The target is bacterial L-threonylcarbamoyladenylate synthase.

Target sequence: MGVRNDEGSSGFEMTKNAKKNMPNTHSTSEAVQILRNGGTVVYPTETAYGLGADATNANAVKKVFAIKGRAPDMAVPIIVRDLAHAQEIAHFSKKALALAREFWPGPLTLVLPEKKQAGLAKWATQKGYVALRVSSHHVSKELASGLGRPIVSTSANRSGCGSCFDIECVRKQFAGSEYQPDYIIDAGKLPDTKLSTIIRVVEESVEVLRQGEIKLSKHFV

Starting minibinder: QDDDDDDDEGLRKLAIHMAKIIAREIIEMAEELANGDFEDEEEREEMIERIIDRIEFFEEDLQEELQ

Predicted starting complex, target first:
Amino acid sequence: MGVRNDEGSSGFEMTKNAKKNMPNTHSTSEAVQILRNGGTVVYPTETAYGLGADATNANAVKKVFAIKGRAPDMAVPIIVRDLAHAQEIAHFSKKALALAREFWPGPLTLVLPEKKQAGLAKWATQKGYVALRVSSHHVSKELASGLGRPIVSTSANRSGCGSCFDIECVRKQFAGSEYQPDYIIDAGKLPDTKLSTIIRVVEESVEVLRQGEIKLSKHFV
Amino acid sequence: QDDDDDDDEGLRKLAIHMAKIIAREIIEMAEELANGDFEDEEEREEMIERIIDRIEFFEEDLQEELQ
């Protein structure tokens, strides 16, 4: 019967307390199941709280936009597990690979040509482009790994409002919405940072679409 | 089967909800275009292109609902 004690006296109590104090261990498992079932989840990232759904599920992605109160007008940011996963979804030029290797995991979103076999929902892409990031936040990494599919990662706020760095803000933002997130992972107050930098990369050409936390050096531009 | 019927009702309500949002956004952009507060003709043409793109998106979404 598997050793329930986690070895040693101090180790046992520390492991028990660590499990008790580890945020969202069970919440991450439940959130993954909600994502698999086409639900929506609020979760922490290294930037603001994100509102997510399985990016391959058209109705789940529509629910994200219903919650935000706006239709898509550009490729919605999507979190993937790692660079290899991103390469299954989008075409990476030499420039795009260099940027990903330099800044991922981290708050850089690359807008890249979508691969036809990526299987993304229509509302998750825009005119053949997909916006990808490998997040450095452990919760969003666990969600991406657990789901095994790309996850929408738009900011968890009503459209036209400011980003949220705690769940009180998220709840206030969505209080009047007819559509609500199905699950919320509360990781407390996040550091107050800028959002991700968003750049479009086609071949060796780079266009900054949003200047966020990361500032690109001249040799990338 | 019965679960499928409940899901279909919810999905139809979601589609209608989003159709209303898209239509409102097209109207808002058209009103902005009519008010004419643009720095130059290029900015005005970009707004027109954005409206056209939104209308095409809406049309494509409705075509999928017909399928």
């Amino acid at each position: 019967m598997g050793v329930r004690n986690d070895e040693g006296s101090s180790g046992f109590e520390m492991t028990k307390n660590a499990k008790k104090n580890m945020p969202n261990t069970h919440s991450t498992s439940e959130a993954v199941q909600i994502l698999r079932n086409g639900g929506t989840v609020v979760y922490p990232t290294e930037t603001a709280y994100g509102l997510g759904a399985d990016a391959t599920n058209a109705n789940a992605v529509k629910k994200v936009f219903a919650i935000k109160g706006r239709a898509p007008d550009m490729a919605v940011p999507i979190i993937v597990r790692d660079l290899a996963h991103a390469q299954e979804i989008a075409h990476f030029s030499k420039k795009a690979l260099a940027l990903a290797r330099e800044f991922w995991p981290g708050p850089l979103t690359l807008v890249l040509p979508e691969k036809k076999q990526a299987g993304l929902a229509k509302w998750a892409t825009q005119k053949g482009y997909v916006a990808l990031r490998v997040s450095s936040h452990h919760v969003s990494k666990e969600l991406a790994s657990g789901l095994g599919r790309p996850i929408v990662s738009t900011s968890a706020n009503r459209s036209g409002c400011g980003s949220c760095f705690d769940i009180e803000c998220v709840r206030k933002q969505f209080a009047g919405s007819e559509y609500q997130p199905d699950y919320i992972i509360d990781a407390g107050k996040l550091p107050d940072t800028k959002l991700s930098t968003i750049i479009r990369v086609v071949e060796e050409s780079v266009e900054v679409l949003r200047q966020g936390e990361i500032k690109l050096s001249k040799h990338f531009v | 089967q019965d679960d499928d019927d409940d899901d279909d009702e919810g999905l139809r309500k979601l589609a209608i909800h989003m159709a209303k949002i898209i239509a409102r956004e097209i109207i808002e952009m058209a009103e902005e275009l009519a008010n004419g507060d643009f720095e130059d003709e290029e900015e005005r043409e970009e707004m027109i292109e954005r409206i056209i793109d939104r209308i095409e998106f809406f049309e494509e979404d409705l075509q999928e609902e017909l399928q």

Every structure and binding outcome described here is a computer prediction, not a measurement.

The first mutant carries D2N and F57M. Binder Asp2 lies in a loop with no lasting target contact, while Phe57, on helix 2, rests against the target's Pro72 and Trp123. Where should this mutant rank against the starting design?

Above it in predicted binding, so it becomes the current lead. Asn2 stays free, and Met57 keeps only Pro72. Some contacts fade elsewhere, but binder Arg50 and Arg54 gain salt bridges to target Asp73. The flexible methionine may let helix 2 settle differently, though neither edit is tested alone.

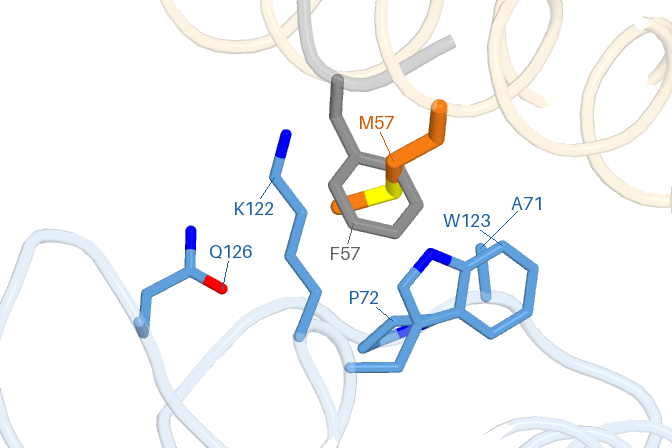
F57M is shown near target Pro72 and Trp123, with the old side chain gray, the new one orange and target residues blue. Throughout, dashed lines are the polar contacts of just the one model drawn; the text goes by what most predictions agree on, which may be fewer bonds.

Now take M18L, R54Q and E59R. Met18, on helix 1, nestles among target Lys62, Phe65, Ala66 and Trp123. On helix 2, Arg54 meets target Ala71 and Asp73, and Glu59 has no regular partner. True or false: this mutant and the current lead bind about equally?

False; the mutant is predicted to bind worse. Leu18 keeps the same neighbors and Arg59 finds none, but Gln54 only grazes the target, and binder Arg50 also lets go of Asp73. Losing that charge pairing may contribute.

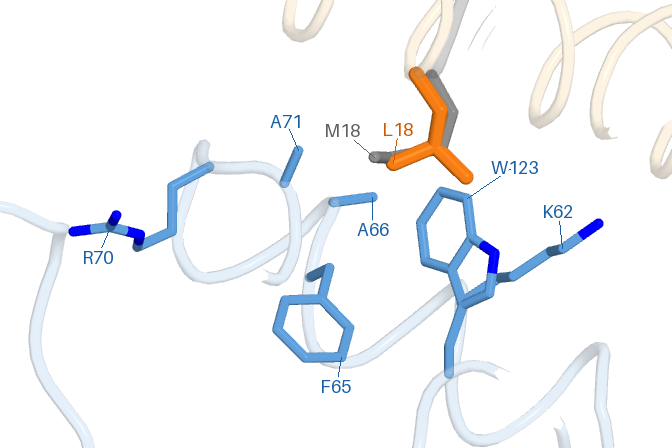
M18L is shown among target Lys62, Phe65, Ala66 and Trp123.

On helix 1, Leu14 lies against target Lys62, Lys63 and Tyr179, and Glu25 hydrogen-bonds to the backbone of target Ala71. On helix 2, Asp61 pairs with target Lys62. What happens to binding with L14A, E25D and D61S?

It is predicted to deteriorate sharply, and the binder can no longer be placed reliably. Every edit shortens a side chain, so the new residues plausibly fall short of their partners.

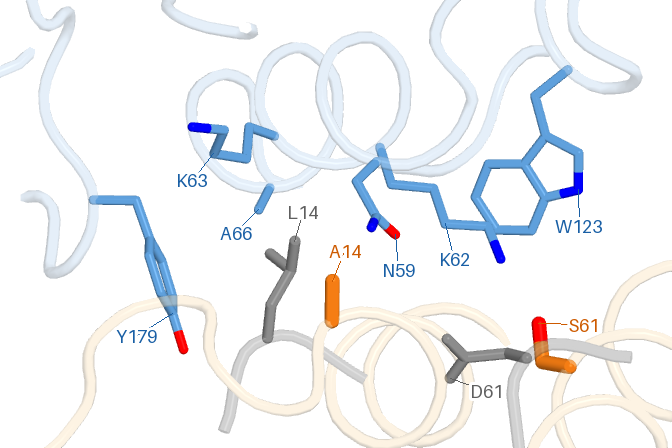
L14A and D61S appear with target Lys62, Lys63, Trp123 and Tyr179.

Binder Arg24, on helix 1, skims target Gly69. On helix 2, Asp53 forms a salt bridge with target Lys127, and Glu56 has no stable contact. If you introduce R24W, D53N and E56K, does binding go down?

Yes, predicted binding drops. Trp24 and Lys56 engage nothing consistently, and Asn53 merely brushes target Pro72 and Gln126. The lost bridge may matter, as may making the binder more positive near a target surface rich in lysine.

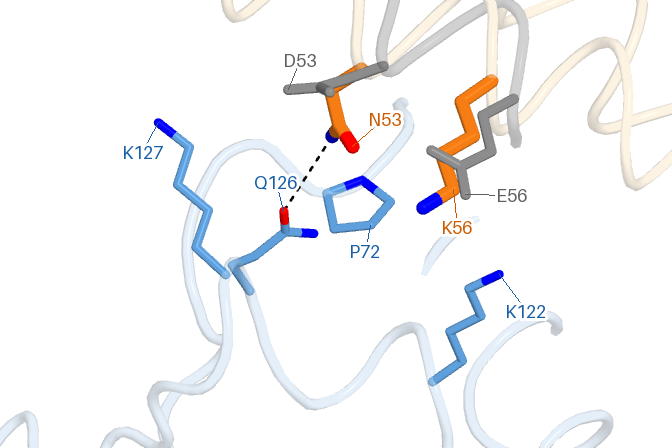
D53N and E56K are drawn with target Pro72, Lys122, Gln126 and Lys127.

L11M and I22L both alter helix 1, where Leu11 touches target Asn59 and Ile22 touches target Trp123. How should this mutant rank against the current lead?

Below it, according to the prediction. Met11 still meets Asn59, and Leu22 adds target Ala71 while keeping Trp123. These contacts do not explain the decline.

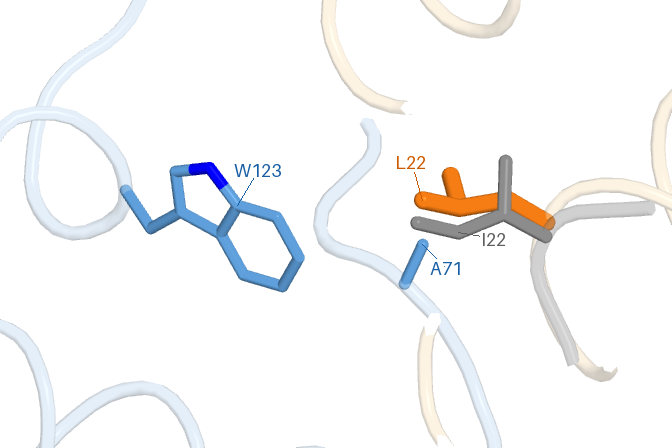
I22L is shown beside target Ala71 and Trp123.

Along helix 2, Arg50 pairs with target Asp73, Glu56 is unengaged, and Glu60 lies along target Lys122 in a salt bridge. Is it true that R50H, E56Q and E60G leave binding about the same?

No; modelled binding is weaker. His50 and Gln56 hold no contact, Gly60 hardly reaches Lys122, and binder Arg54 loses Asp73 too. The missing salt bridges are a likely cause, and glycine may also loosen the helix.

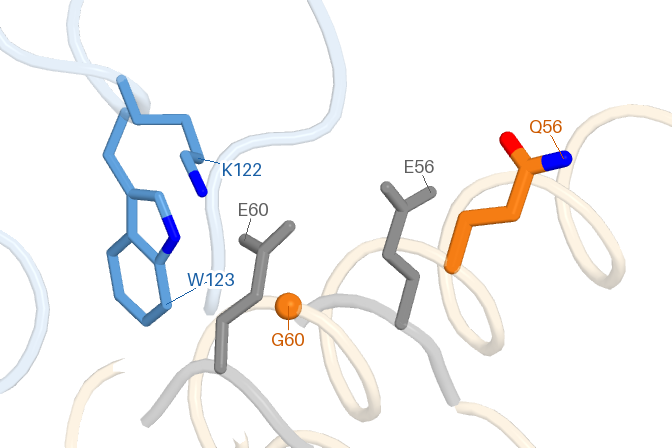
E60G and E56Q appear with target Lys122 and Trp123.

R54I and D61L replace charges on helix 2 with hydrophobic side chains. Arg54 leans on target Ala71 and pairs with Asp73, while Asp61 pairs with target Lys62. What becomes of binding?

It is expected to stay level, and the current lead is kept. Ile54 drifts out of contact, while Leu61 rests against Lys62. Lysine has a long hydrocarbon stem, so nonpolar contact may substitute for the charge pair. The bridge from Arg54 appears dispensable here.

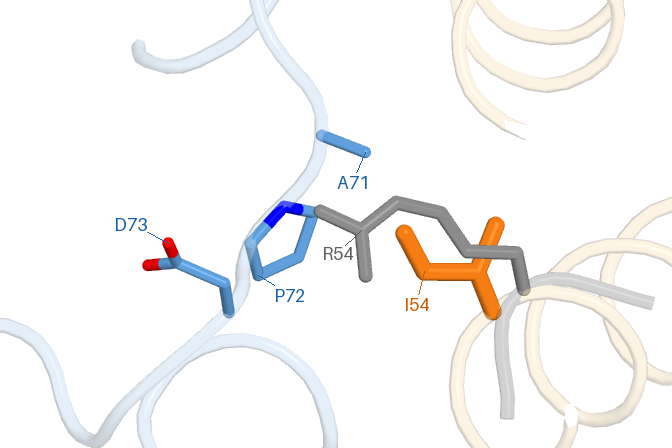
R54I is drawn near target Ala71, Pro72 and Asp73.

Back on helix 1, Leu14 sits among target Lys62, Lys63 and Tyr179, and Glu25 bonds to the backbone of target Ala71. Does binding fall with L14F and E25R?

Yes, it falls steeply in the prediction, leaving no trustworthy bound arrangement to inspect. Phenylalanine may be too bulky for its site, and an arginine side chain cannot accept a hydrogen bond as glutamate does. Either could be responsible.

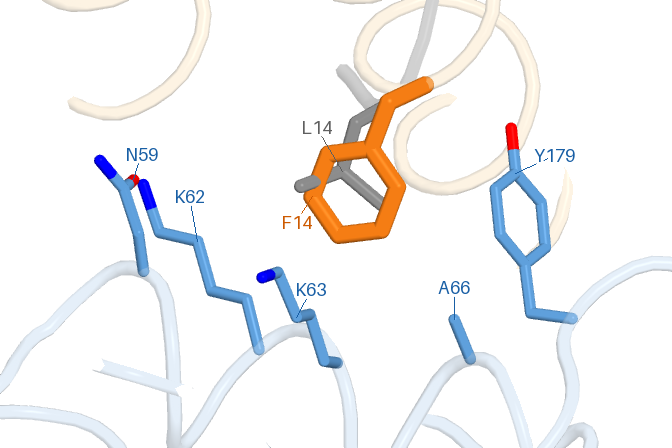
L14F is shown with target Lys62, Lys63, Ala66 and Tyr179.

R24E reverses a helix 1 charge that only just reaches target Gly69, and E64D shortens a helix 2 residue paired with target Lys62. Where does this mutant stand against the current lead?

Level with it in computed binding, so neither edit is adopted. Glu24 has no lasting partner, Asp64 preserves the salt bridge, and binder Glu60 gains a hydrogen bond to target Trp123. Position 24 seems peripheral, and either acid appears to serve at 64.

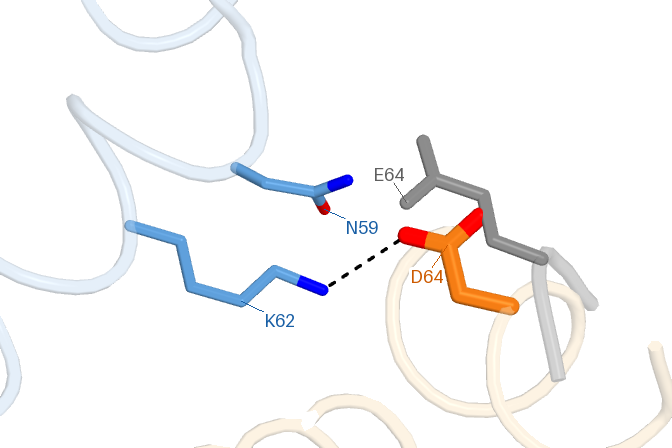
E64D appears beside target Asn59 and Lys62.

Consider L14V and R54E. Binder Leu14 contacts target Lys62, Lys63 and Tyr179, and binder Arg54 contacts target Ala71 and Asp73. True or false: the mutant binds about as well as the current lead?

False; it is computed to bind worse. Val14 loses Lys63 and the backbone hydrogen bond that Leu14 makes to Tyr179, and binder His17 parts from target Glu178. Glu54 only skims Ala71 and Pro72 of the target. Valine may be too short to seat helix 1, and Asp73 may repel the new acid.

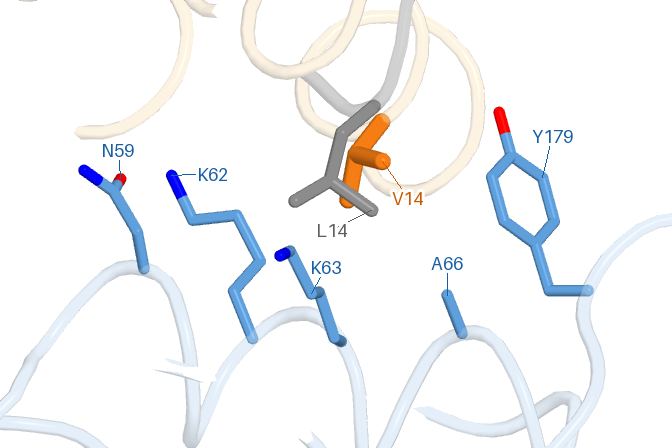
L14V is drawn among target Lys62, Lys63 and Tyr179.

Early in helix 1, Leu11 rests on target Asn59 and Lys13 lightly touches target Tyr179. What happens when the binder carries L11V and K13R?

Predicted binding holds level, and the current lead stays. Val11 now hardly meets Asn59, while Arg13 grazes target Glu178 and Tyr179. These positions probably lie at the rim, where these particular swaps cost little.

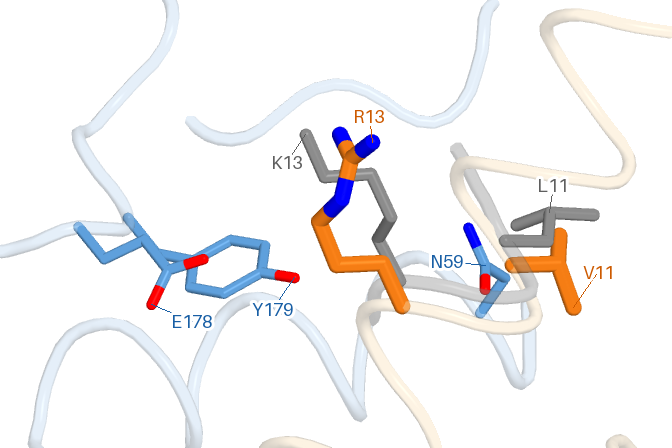
K13R and L11V are shown with target Asn59, Glu178 and Tyr179.

Binder Met18 fits against target Lys62, Phe65, Ala66 and Trp123, and binder Glu25 holds the backbone of target Ala71. If you make M18F and E25Q, does binding weaken?

Yes, the prediction is that it does. Gln25 preserves the hydrogen bond, while Phe18 trades Ala66 for Ala71. New contacts form around target Arg70 and Ala71, but binder Ile22, Met57 and Glu60 lose their packing against target Trp123, Pro72 and Lys122, respectively. The rigid ring may shift the helices, though its effect cannot be separated from that of E25Q.

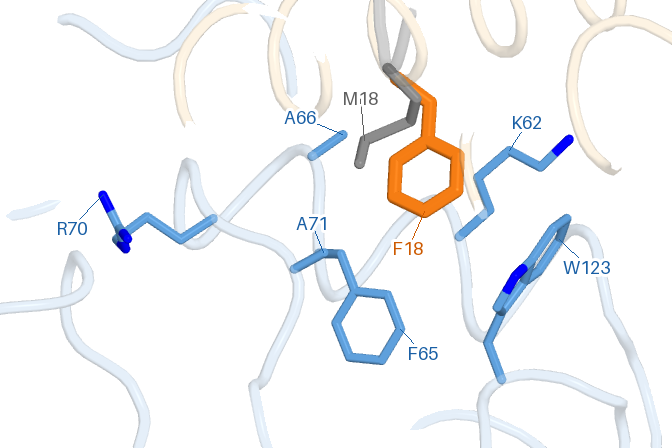
M18F appears among target Lys62, Phe65, Ala66, Ala71 and Trp123.

A15V, E25L and R50I come together. On helix 1, Ala15 brushes target Lys62 and Glu25 bonds to target Ala71; on helix 2, Arg50 pairs with target Asp73. How should this mutant rank?

Far below the current lead in predicted binding, with no dependable placement on the target. Leucine and isoleucine side chains cannot supply the polar interactions they replace, and valine might crowd Lys62. Glu25 is also replaced in the earlier steep declines, which suggests its importance without proving it.

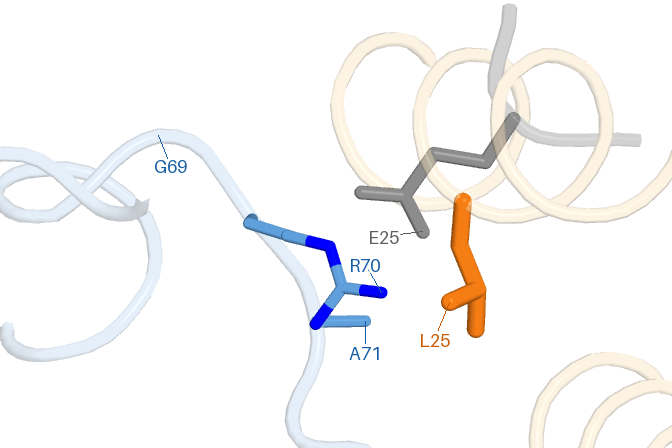
E25L is drawn beside target Gly69, Arg70 and Ala71.

D5G changes the binder's opening loop, and E65Y changes the end of helix 2. Neither old residue keeps a steady hold on the target. Is it true that this mutant and the current lead bind about equally?

No; the mutant is predicted to bind better and becomes the current lead. Gly5 and Tyr65 also lack lasting contacts, although binder Asp61 now lies against target Trp123. The contacts offer no clear explanation for the gain.

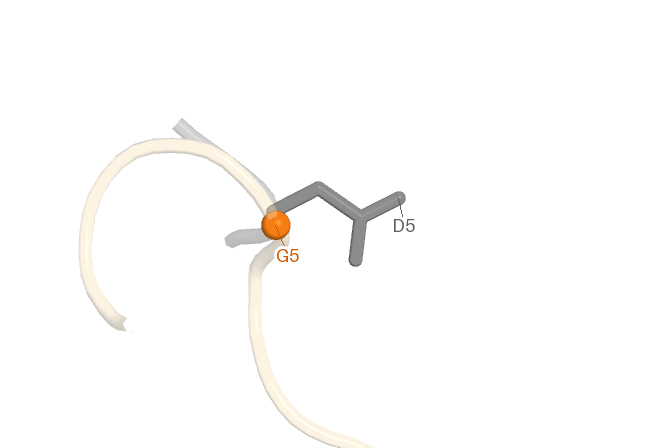
D5G is shown with no target residue close enough to draw.

Asp4, in the same loop, has no regular partner. On helix 2, Glu49 pairs with target Lys127, and Asp61 pairs with target Lys62 while touching Trp123. What do D4Y, E49Q and D61L do to binding?

It is predicted to improve, and all three edits pass into the current lead. Tyr4 settles against target Ile34, Asn37, Gly38, Gly39 and Asp182, with a backbone hydrogen bond to target Lys63. Gln49 only grazes Lys127, Leu61 lies against Lys62 and Trp123, and binder Ile22 regains target Ala71. The fresh surface covered by the tyrosine is a plausible source of the gain, but no mutant isolates it.

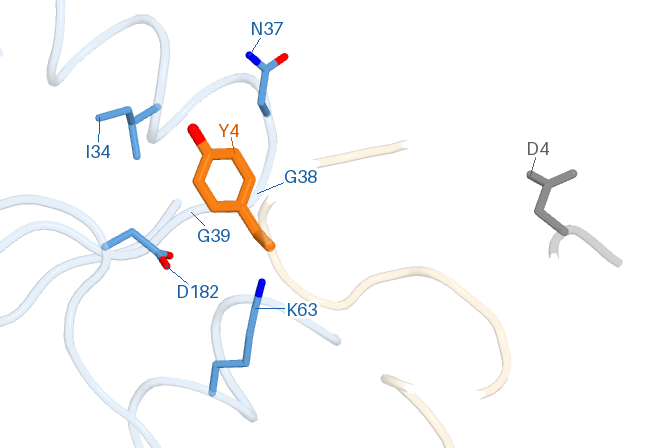
D4Y is shown with target Ile34, Asn37, Gly38, Gly39, Lys63 and Asp182, with the old binder laid onto the new pose.

Binder Met18 contacts target Lys62, Phe65, Ala66 and Trp123, binder Ile22 contacts target Ala71 and Trp123, and binder Arg54 pairs with target Asp73. Does binding go down with M18L, I22L and R54H?

No, modelled binding holds steady, and the current lead is retained. Leu18 keeps the same partners, Leu22 keeps only Ala71, and His54 exchanges the salt bridge for contact with Ala71. M18L and I22L each appear earlier in mutants that fare worse, so their effect may depend on the surrounding sequence, or their companion edits may explain those losses.

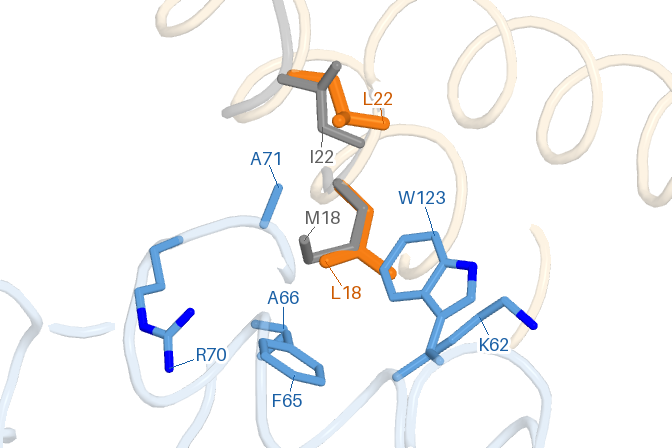
M18L and I22L appear with target Phe65, Ala66, Ala71 and Trp123.

The best design overall carries D2N, D4Y, D5G, E49Q, F57M, D61L and E65Y, and it is predicted to bind far better than the start.

Final sequence: QNDYGDDDEGLRKLAIHMAKIIAREIIEMAEELANGDFEDEEEREEMIQRIIDRIEMFEELLQEYLQ

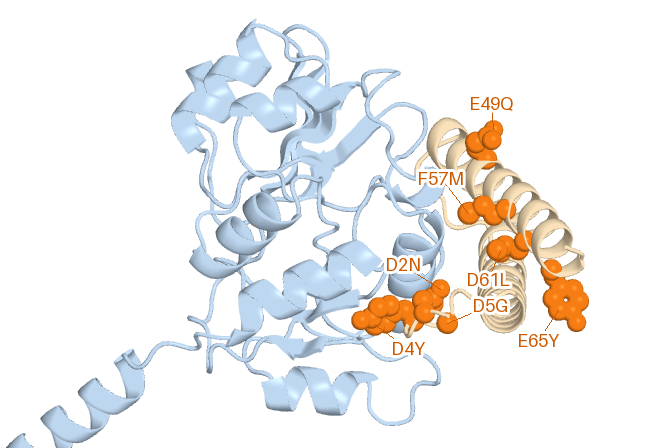
The whole final complex is shown with the target pale blue, the binder pale orange and the side chains that differ from the start as orange spheres.

For this target, the predictions favor medium-sized hydrophobic side chains along binder helix 1: Leu14 against target Lys62, Lys63 and Tyr179, Met18 against target Phe65, Ala66 and Trp123, and Ile21 and Ile22 along the target loop from Gly69 to Ala71. Binder His17 and Glu25 add hydrogen bonds to target Glu178 and the Ala71 backbone, respectively.

On helix 2, they favor nonpolar Met57 and Leu61 around target Trp123, bordered by complementary charges: Arg50 facing target Asp73, and acids at 53, 60 and 64 facing target Lys127, Lys122 and Lys62. The favored design also has a less acidic opening loop, whose Tyr4 extends the interface toward target Ile34. Binder positions 13, 24 and 54 tolerate some substitutions.

Because the edits come in groups, the cautions are inferences. The predictions argue against shrinking or enlarging binder Leu14, placing an aromatic ring at 18, replacing Glu25, or stripping the charges from 50, 53 and 60.